The target was the Immunity protein 40 domain-containing protein from Selenomonas.

Target sequence, possibly a single domain: MDSKAIVPMEMLEKSISLKSIGFNELAWYGKDAIKAIEYLSNNGTLILGGDVYIISEQRIKLTYDSWYYIPTENRTHQENIDAAKEKAISYIQHFIRKNGNDYLYSIIF

Starting nanobody, numbered sequentially along the chain: QVQLVESGGALVQPGGSLRLSCAASGFTSDKFIMRWYRQAPGKEREWVAGMYNADGDTSYEDSVKGRFTISRDDARNTVYLQMNSLKPEDTAVYYCNVRYTGFYWGQGTQVTVSS

In silico complex, binder last:
Amino acid sequence: MDSKAIVPMEMLEKSISLKSIGFNELAWYGKDAIKAIEYLSNNGTLILGGDVYIISEQRIKLTYDSWYYIPTENRTHQENIDAAKEKAISYIQHFIRKNGNDYLYSIIF
Amino acid sequence: QVQLVESGGALVQPGGSLRLSCAASGFTSDKFIMRWYRQAPGKEREWVAGMYNADGDTSYEDSVKGRFTISRDDARNTVYLQMNSLKPEDTAVYYCNVRYTGFYWGQGTQVTVSS
Repeated sequence: MDSKAIVPMEMLEKSISLKSIGFNELAWYGKDAIKAIEYLSNNGTLILGGDVYIISEQRIKLTYDSWYYIPTENRTHQENIDAAKEKAISYIQHFIRKNGNDYLYSIIF
Repeated sequence: QVQLVESGGALVQPGGSLRLSCAASGFTSDKFIMRWYRQAPGKEREWVAGMYNADGDTSYEDSVKGRFTISRDDARNTVYLQMNSLKPEDTAVYYCNVRYTGFYWGQGTQVTVSS
């Protein structure tokens, strides 16, 4: 998967690679993750969920925290995109309030 | 591509045991996250247990620690949930979830704990 083709360069510059733990993808700190979610959703991307990571002792570690969205047939495609965006942003905002700003978020779409 | 098939759900008595399986296919790498979720009627799916397949690291939701064990077949992409000391509150549809190139769900398997 090549996330670089989907987000602007300034978002790429703020990203952290997950390659050290075996994923060919990017993660962002909360504020930047929300911006990436907004960009992706505004450009027609349905966000299915995401994973939460922390850097501990210079290593990226899975926390196993995540959120998900399951699209429904009683919503239009755009309604699913909007609901998925709201769930993702709400999750990250809540996670920040509970746990602070030191976590990284990947976005699954 | 990625396909997940859960099995093993059943009706069991309180205090009983049950083993769920999630057979996964469509991977070209061992670098994926396996999770079990459960969904009781009227509730959202809630995380139960997770494992990073590449290194076997695991984590559990507090209410199942010491009772449930996630494990895998090292030679195959099959993940198990061993559930011991089952309680009525464990009644739910159990879903396998895999994070790989995307975010994939199985169909679910019903576990009912009732006398």

All structures and outcomes here were computed, and no affinity measurement supports them.

The first mutant carried I33→T in CDR1 of the binder, where isoleucine had rested against the target's F23, L62 and Y64. Compared with the starting design, which served as the initial reference, it gave a large predicted loss. Threonine only grazed L62 and Y64, and hydrogen bonds from binder D57 and R99 lapsed. A shorter, more polar side chain probably left this hydrophobic patch poorly covered.

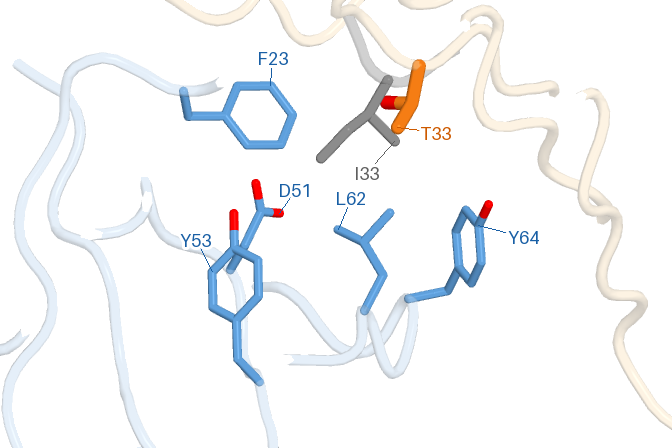
I33→T, with the old side chain in gray, the new one in orange, and target F23, D51, Y53, L62 and Y64 in blue. These views use one predicted model apiece and draw its polar contacts as dashes; the description keeps to bonds found in a majority of the models.

T58→V altered a CDR2 residue that only brushed target Y64. Predicted binding was essentially unchanged, and the reference was kept. Valine was just as peripheral as threonine. The hydrogen bond from binder R99 to target S106 disappeared, suggesting that this bond alone mattered little.

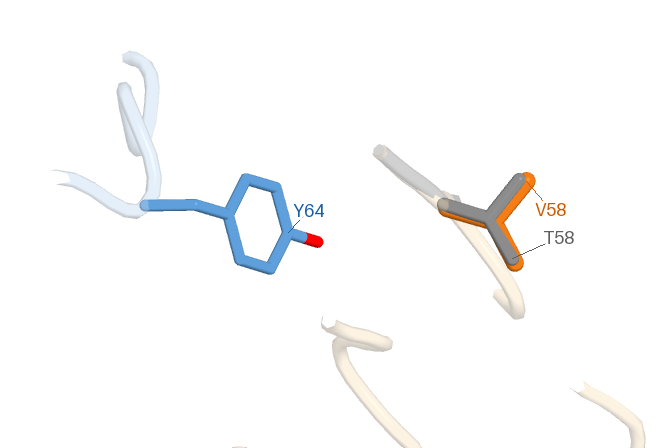
T58→V beside target Y64.

In CDR3, F103→S replaced a ring that lay against target L48, Y68 and I108. A large predicted loss followed. Serine retained only I108, and binder R99 lost its hydrogen bonds to target Y53 and S106. The ring evidently spanned a nonpolar surface too broad for a small polar group.

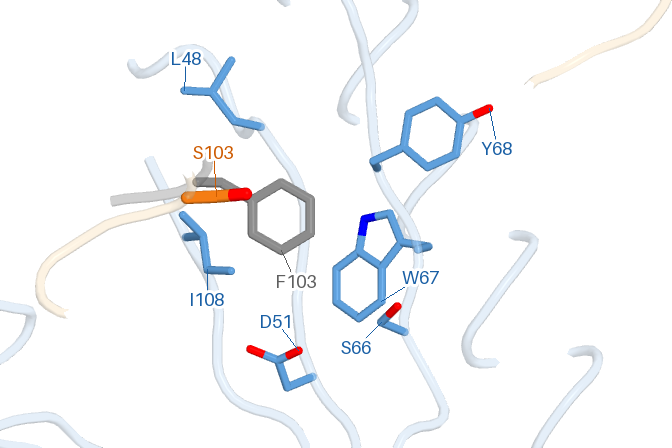
F103→S among target L48, Y68, I108 and their neighbors.

S59→T + R99→E changed two loops together. In CDR2, S59 had touched target Y64. In CDR3, R99 had formed salt bridges with target E25 and D51, hydrogen-bonded to Y53 and S106, and lain along F23 and I108. The predicted loss was large, and no reliable bound arrangement emerged. Placing a negative charge between acidic residues was the likeliest cause, although the substitutions were not separated.

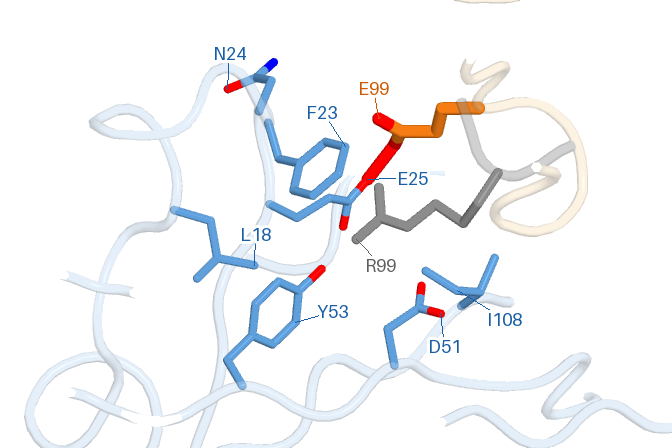
R99→E with target F23, E25, D51, Y53 and I108.

R35→L removed a CDR1 arginine that paired with target D51 and hydrogen-bonded to the backbone of Y64. It produced a large predicted loss. Leucine scarcely reached Y64, while binder R99 lost contact with target F23, Y53 and S106. A hydrocarbon side chain could not replace the salt bridge, which may also have steadied the surrounding interface.

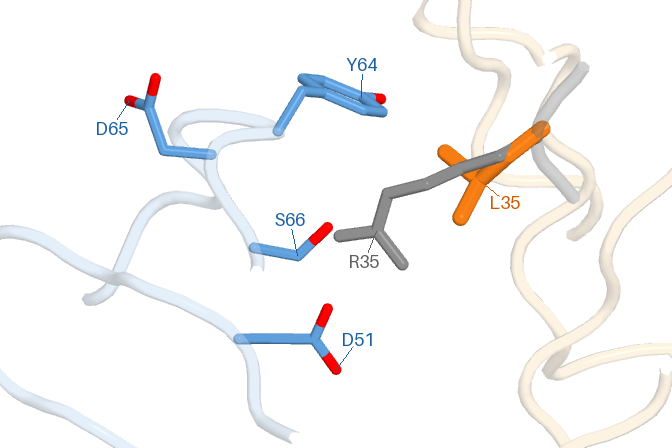
R35→L near target D51, Y64, D65 and S66.

Y100→V exchanged a CDR3 tyrosine that made only glancing contact with target E25. The result was a predicted gain, and this mutant became the reference. Valine merely skimmed target F23 and E25, so direct contacts did not explain the improvement. An effect of the β-branched residue on loop shape was one possibility.

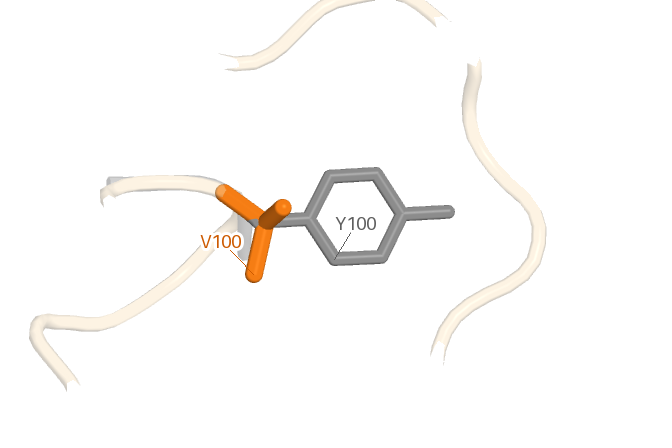
Y100→V, with no target residue close enough to be drawn.

G50→R introduced a side chain in CDR2 where the binder's glycine had lightly touched target Y64. This brought a large predicted loss. Arginine pressed against Y64, but the hydrogen bonds to that residue from binder Y52 and D57 were gone. The added bulk probably displaced the target tyrosine from its seat.

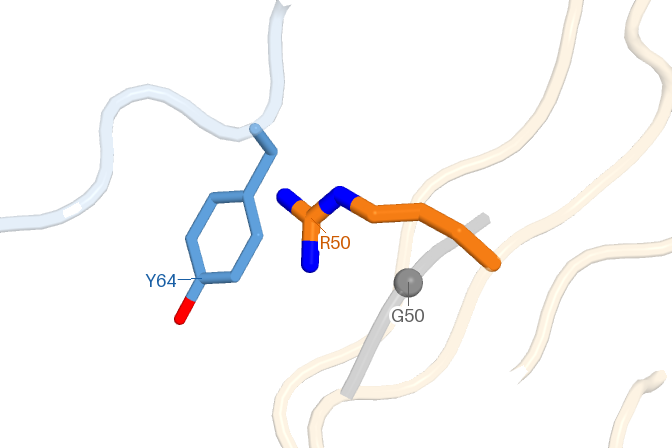
Binder G50→R beside target Y64.

R35→G deleted the side chain that, in the reference, still formed a salt bridge with target D51. Again the predicted loss was large. Glycine made no lasting contact, and binder R99 and F103 slipped from target F23 and L48, respectively. Together with the leucine mutant, this pointed to a need for arginine's charge and reach.

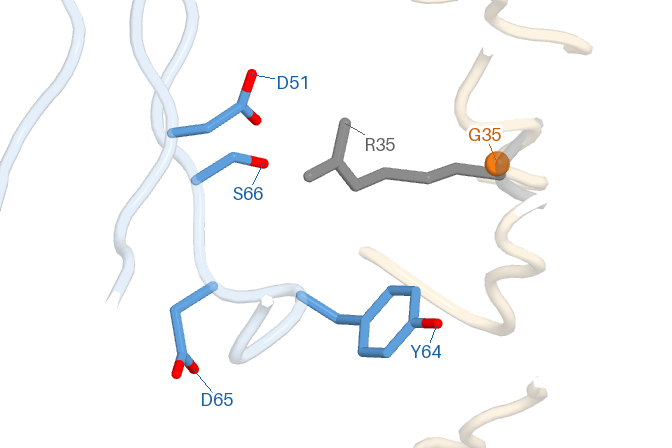
R35→G near target D51, Y64, D65 and S66.

With G50→N, the binder glycine at the edge of target Y64 became a neutral amide. The mutant showed a large predicted loss. Asparagine contacted Y64 as binder I33 and W47 parted from it, and the salt bridge from framework E44 to target K87 broke. Even a medium-sized, uncharged group seemed to crowd this site.

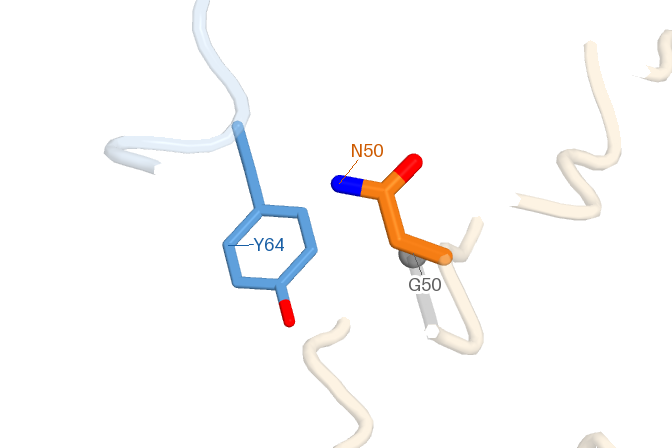
Binder G50→N beside target Y64.

R99→N + T101→R moved the arginine along CDR3, from its network around target E25 and D51 to a position that had only grazed M1, E25 and I108. The outcome was a predicted loss. N99 offered just a hydrogen bond to D51, and R101 loosely approached target M1, D2, N24 and E25. The positive charge apparently had to be precisely placed to be useful.

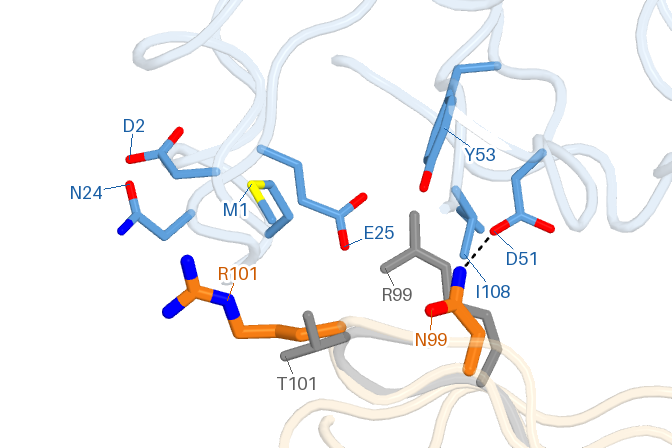
R99→N + T101→R with target M1, D2, N24, E25, D51, Y53 and I108.

R99→K put another basic residue in place of the arginine linking target E25, D51, Y53 and S106. It too gave a predicted loss. Lysine preserved the salt bridges and the contacts with target F23 and I108, but lacked the hydrogen bonds to Y53 and S106, and binder F103 left target L48. Charge thus seemed to be only part of the requirement, since arginine's flat guanidinium group can donate hydrogen bonds across a wider span.

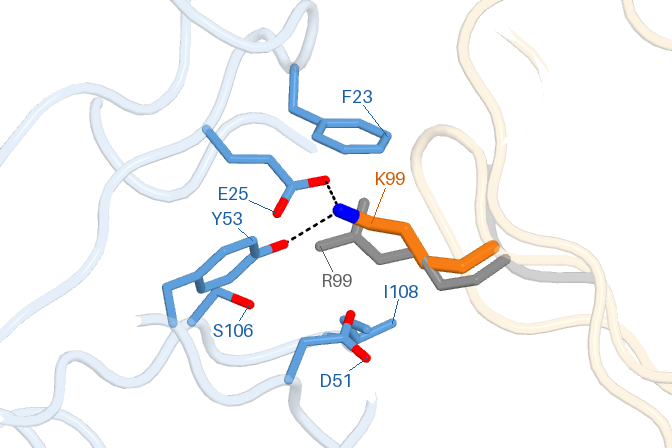
R99→K among target F23, E25, D51, Y53, S106 and I108.

S59→I + T101→V made two binder residues nonpolar, the serine against target Y64 and the threonine lightly touching M1, E25 and I108. A large predicted loss resulted. The new side chains kept much the same contacts, but binder W47 separated from Y64 and E44 from target K87. Bulk at position 59 may have disturbed the fit, though neither substitution could be blamed individually.

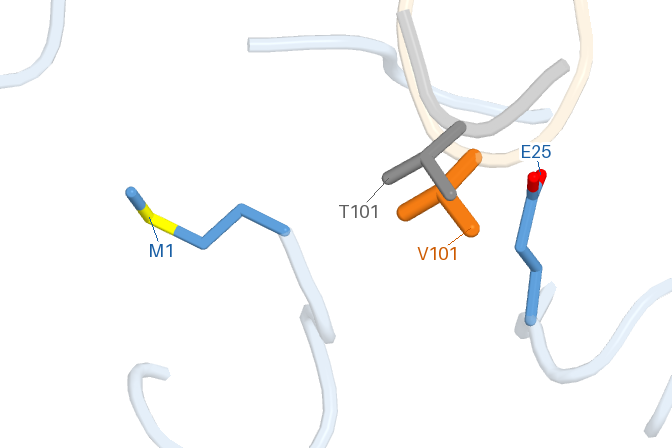
T101→V near target M1 and E25.

K31→T + Y52→F combined changes in CDR1 and CDR2. K31 had leaned on target G22, while Y52 had contacted F23 and L62, hydrogen-bonded to the backbone of I21, and bonded to Y64 through its own backbone. The pair yielded a predicted gain and joined V100 in the new reference. T31 hydrogen-bonded to the G22 backbone and nestled against G22 and F23. F52 gave up the bond to I21 but fitted against I21, F23, L62 and Y64, keeping its backbone bond. Closer nonpolar packing plausibly outweighed the loss of side-chain contacts from binder I33 and D57 to Y64.

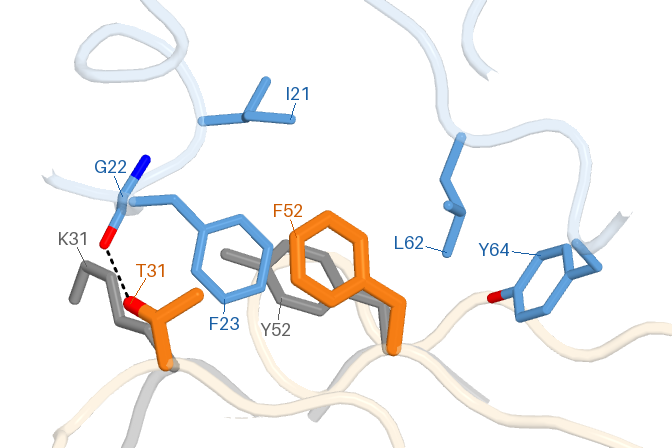
K31→T + Y52→F with target I21, G22, F23, L62 and Y64.

G50→S added a small hydroxyl-bearing side chain to the binder glycine bordering target Y64. It brought no appreciable predicted gain or loss and was not carried forward. Serine and binder D57 gained contacts with Y64, whereas W47 packing and the F52 backbone bond there were lost, as was the bond from binder Y37 to target S66. Serine appeared small enough for these exchanges to balance.

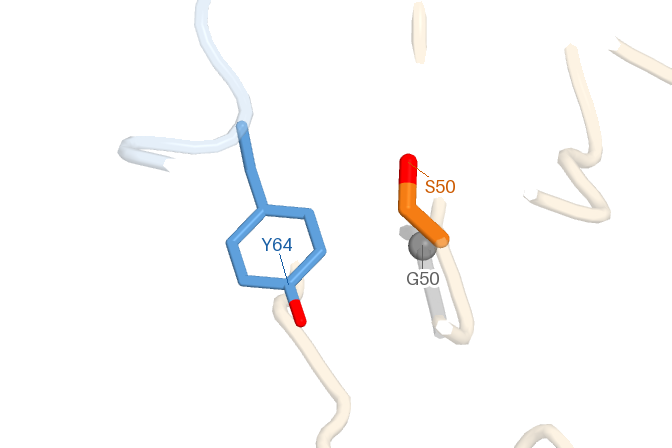
Binder G50→S beside target Y64.

T31→K restored the original lysine in place of the threonine that engaged target G22 and F23, leaving F52 intact. The reversion caused a predicted loss. Lysine still touched G22, but without the backbone hydrogen bond or the F23 contact. This isolated a contribution from T31, while the separate value of F52 remained uncertain.

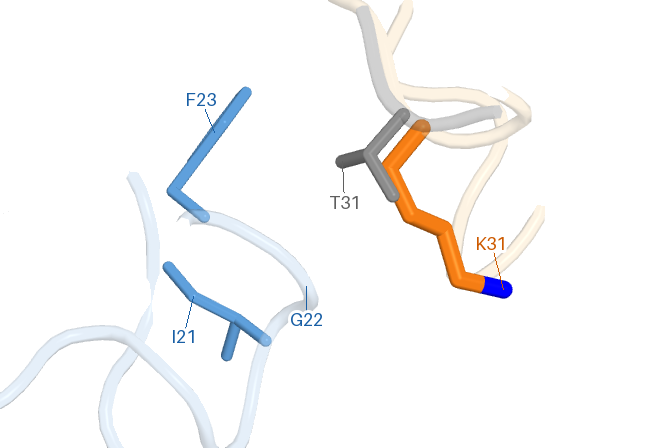
T31→K near target I21, G22 and F23.

I33→F enlarged the CDR1 residue that now rested on target F23 and L62. The predicted loss was large. The ring lay against target D51, L62 and Y64, away from F23, and binder T31 lost its bond to the G22 backbone. New contacts from binder R35 and D57 did not compensate, perhaps because the ring had pushed CDR1 out of position.

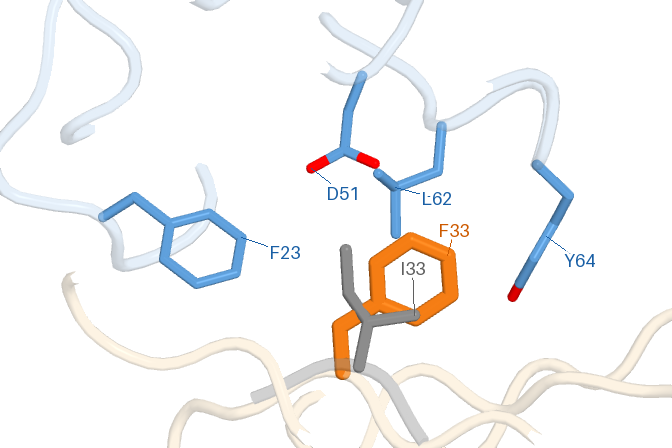
I33→F among target F23, D51, L62 and Y64.

I33→M placed a flexible, unbranched chain at the same site over target F23 and L62. This led to a predicted loss, milder than those seen with threonine or phenylalanine. Methionine held only L62. Every replacement for I33 had surrendered F23, suggesting that isoleucine's shape mattered as well as its hydrophobicity.

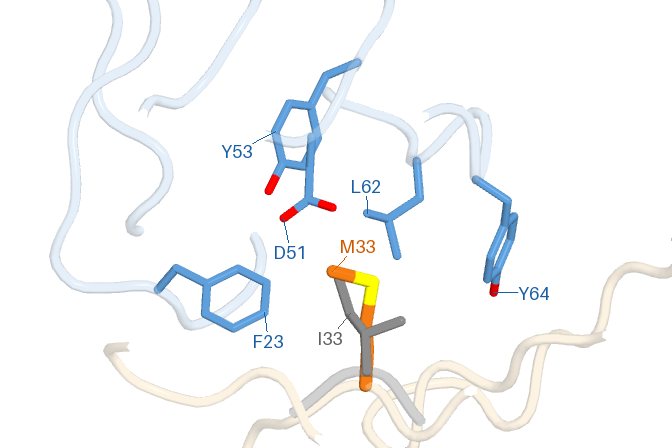
I33→M among target F23, D51, Y53, L62 and Y64.

T31→Y + G50→I enlarged both the binder threonine bonded to target G22 and the glycine adjoining target Y64. Together they incurred a large predicted loss. Y31 touched target I21 and G22 without the hydrogen bond, and I50 met Y64. Binder Y37, W47 and F52 lost their hold on target S66, Y64 and I21, respectively. Earlier mutants made either substitution a plausible cause.

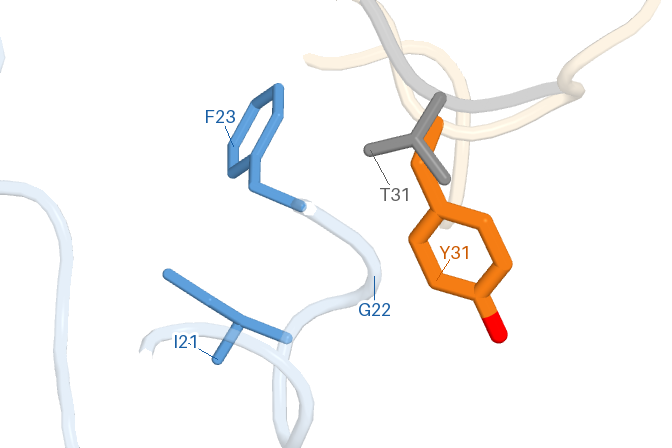
T31→Y near target I21, G22 and F23.

R35→Y + F103→Y replaced the arginine paired with target D51 and the ring covering target L48, G49, Y68 and I108. The mutant registered a large predicted loss. Each tyrosine hydrogen-bonded to D51, and Y35 also touched target Y64. Y103 bonded to the backbone of the target's G50 but abandoned L48 and Y68. Neutral hydrogen bonds probably repaid neither the salt bridge nor the nonpolar contact, although the share of each substitution was unresolved.

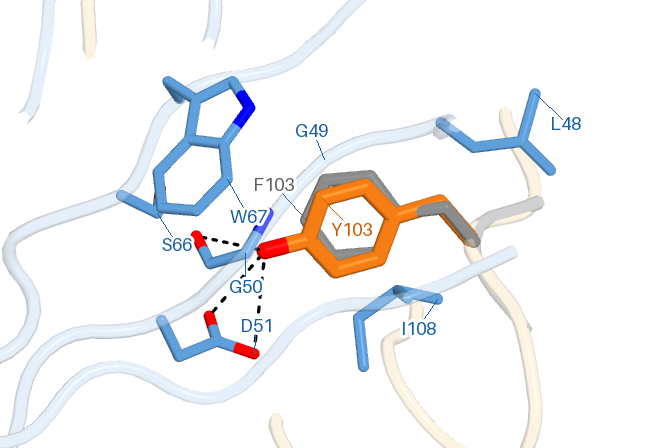
F103→Y with target L48, G49, G50, D51 and I108.

The best design overall carried K31→T + Y52→F + Y100→V. It showed a large predicted gain over the starting nanobody, with a confidently modelled interface.

Its sequence was: QVQLVESGGALVQPGGSLRLSCAASGFTSDTFIMRWYRQAPGKEREWVAGMFNADGDTSYEDSVKGRFTISRDDARNTVYLQMNSLKPEDTAVYYCNVRVTGFYWGQGTQVTVSS

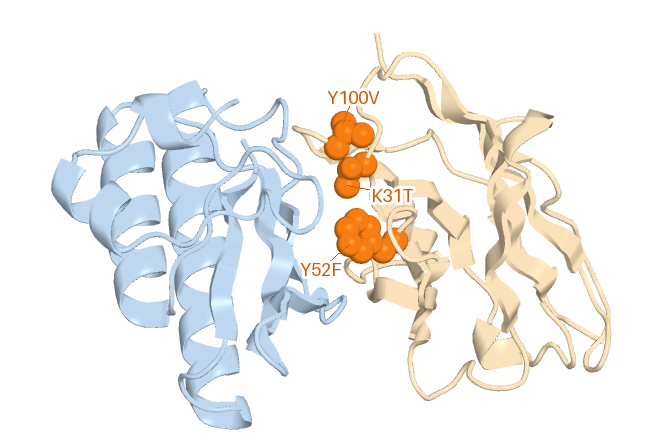
The whole final complex, with the target in pale blue, the binder in pale orange, and the side chains changed from the start as orange spheres.

The predictions favored a binder that met the target's acidic residues with well-placed arginines, R35 at D51 and R99 between E25 and D51. Around them, they favored nonpolar side chains of matching shape: branched I33 and aromatic F52 on the target's F23 and L62, and F103 across L48, Y68 and I108. Threonine suited binder position 31, where it reached the target's G22 backbone, and valine was preferred to tyrosine at 100 for reasons the contacts left open. Target Y64 was held by binder W47, F52, D57 and S59, with room at position 50 for glycine or serine. Framework Y37, E44, R45 and W105 completed the interface around target S66, Y68, I70 and K87, but were never varied. The changes to avoid, according to the predictions, were replacing either arginine, reshaping I33, removing the ring at 103, and crowding target Y64 with larger side chains.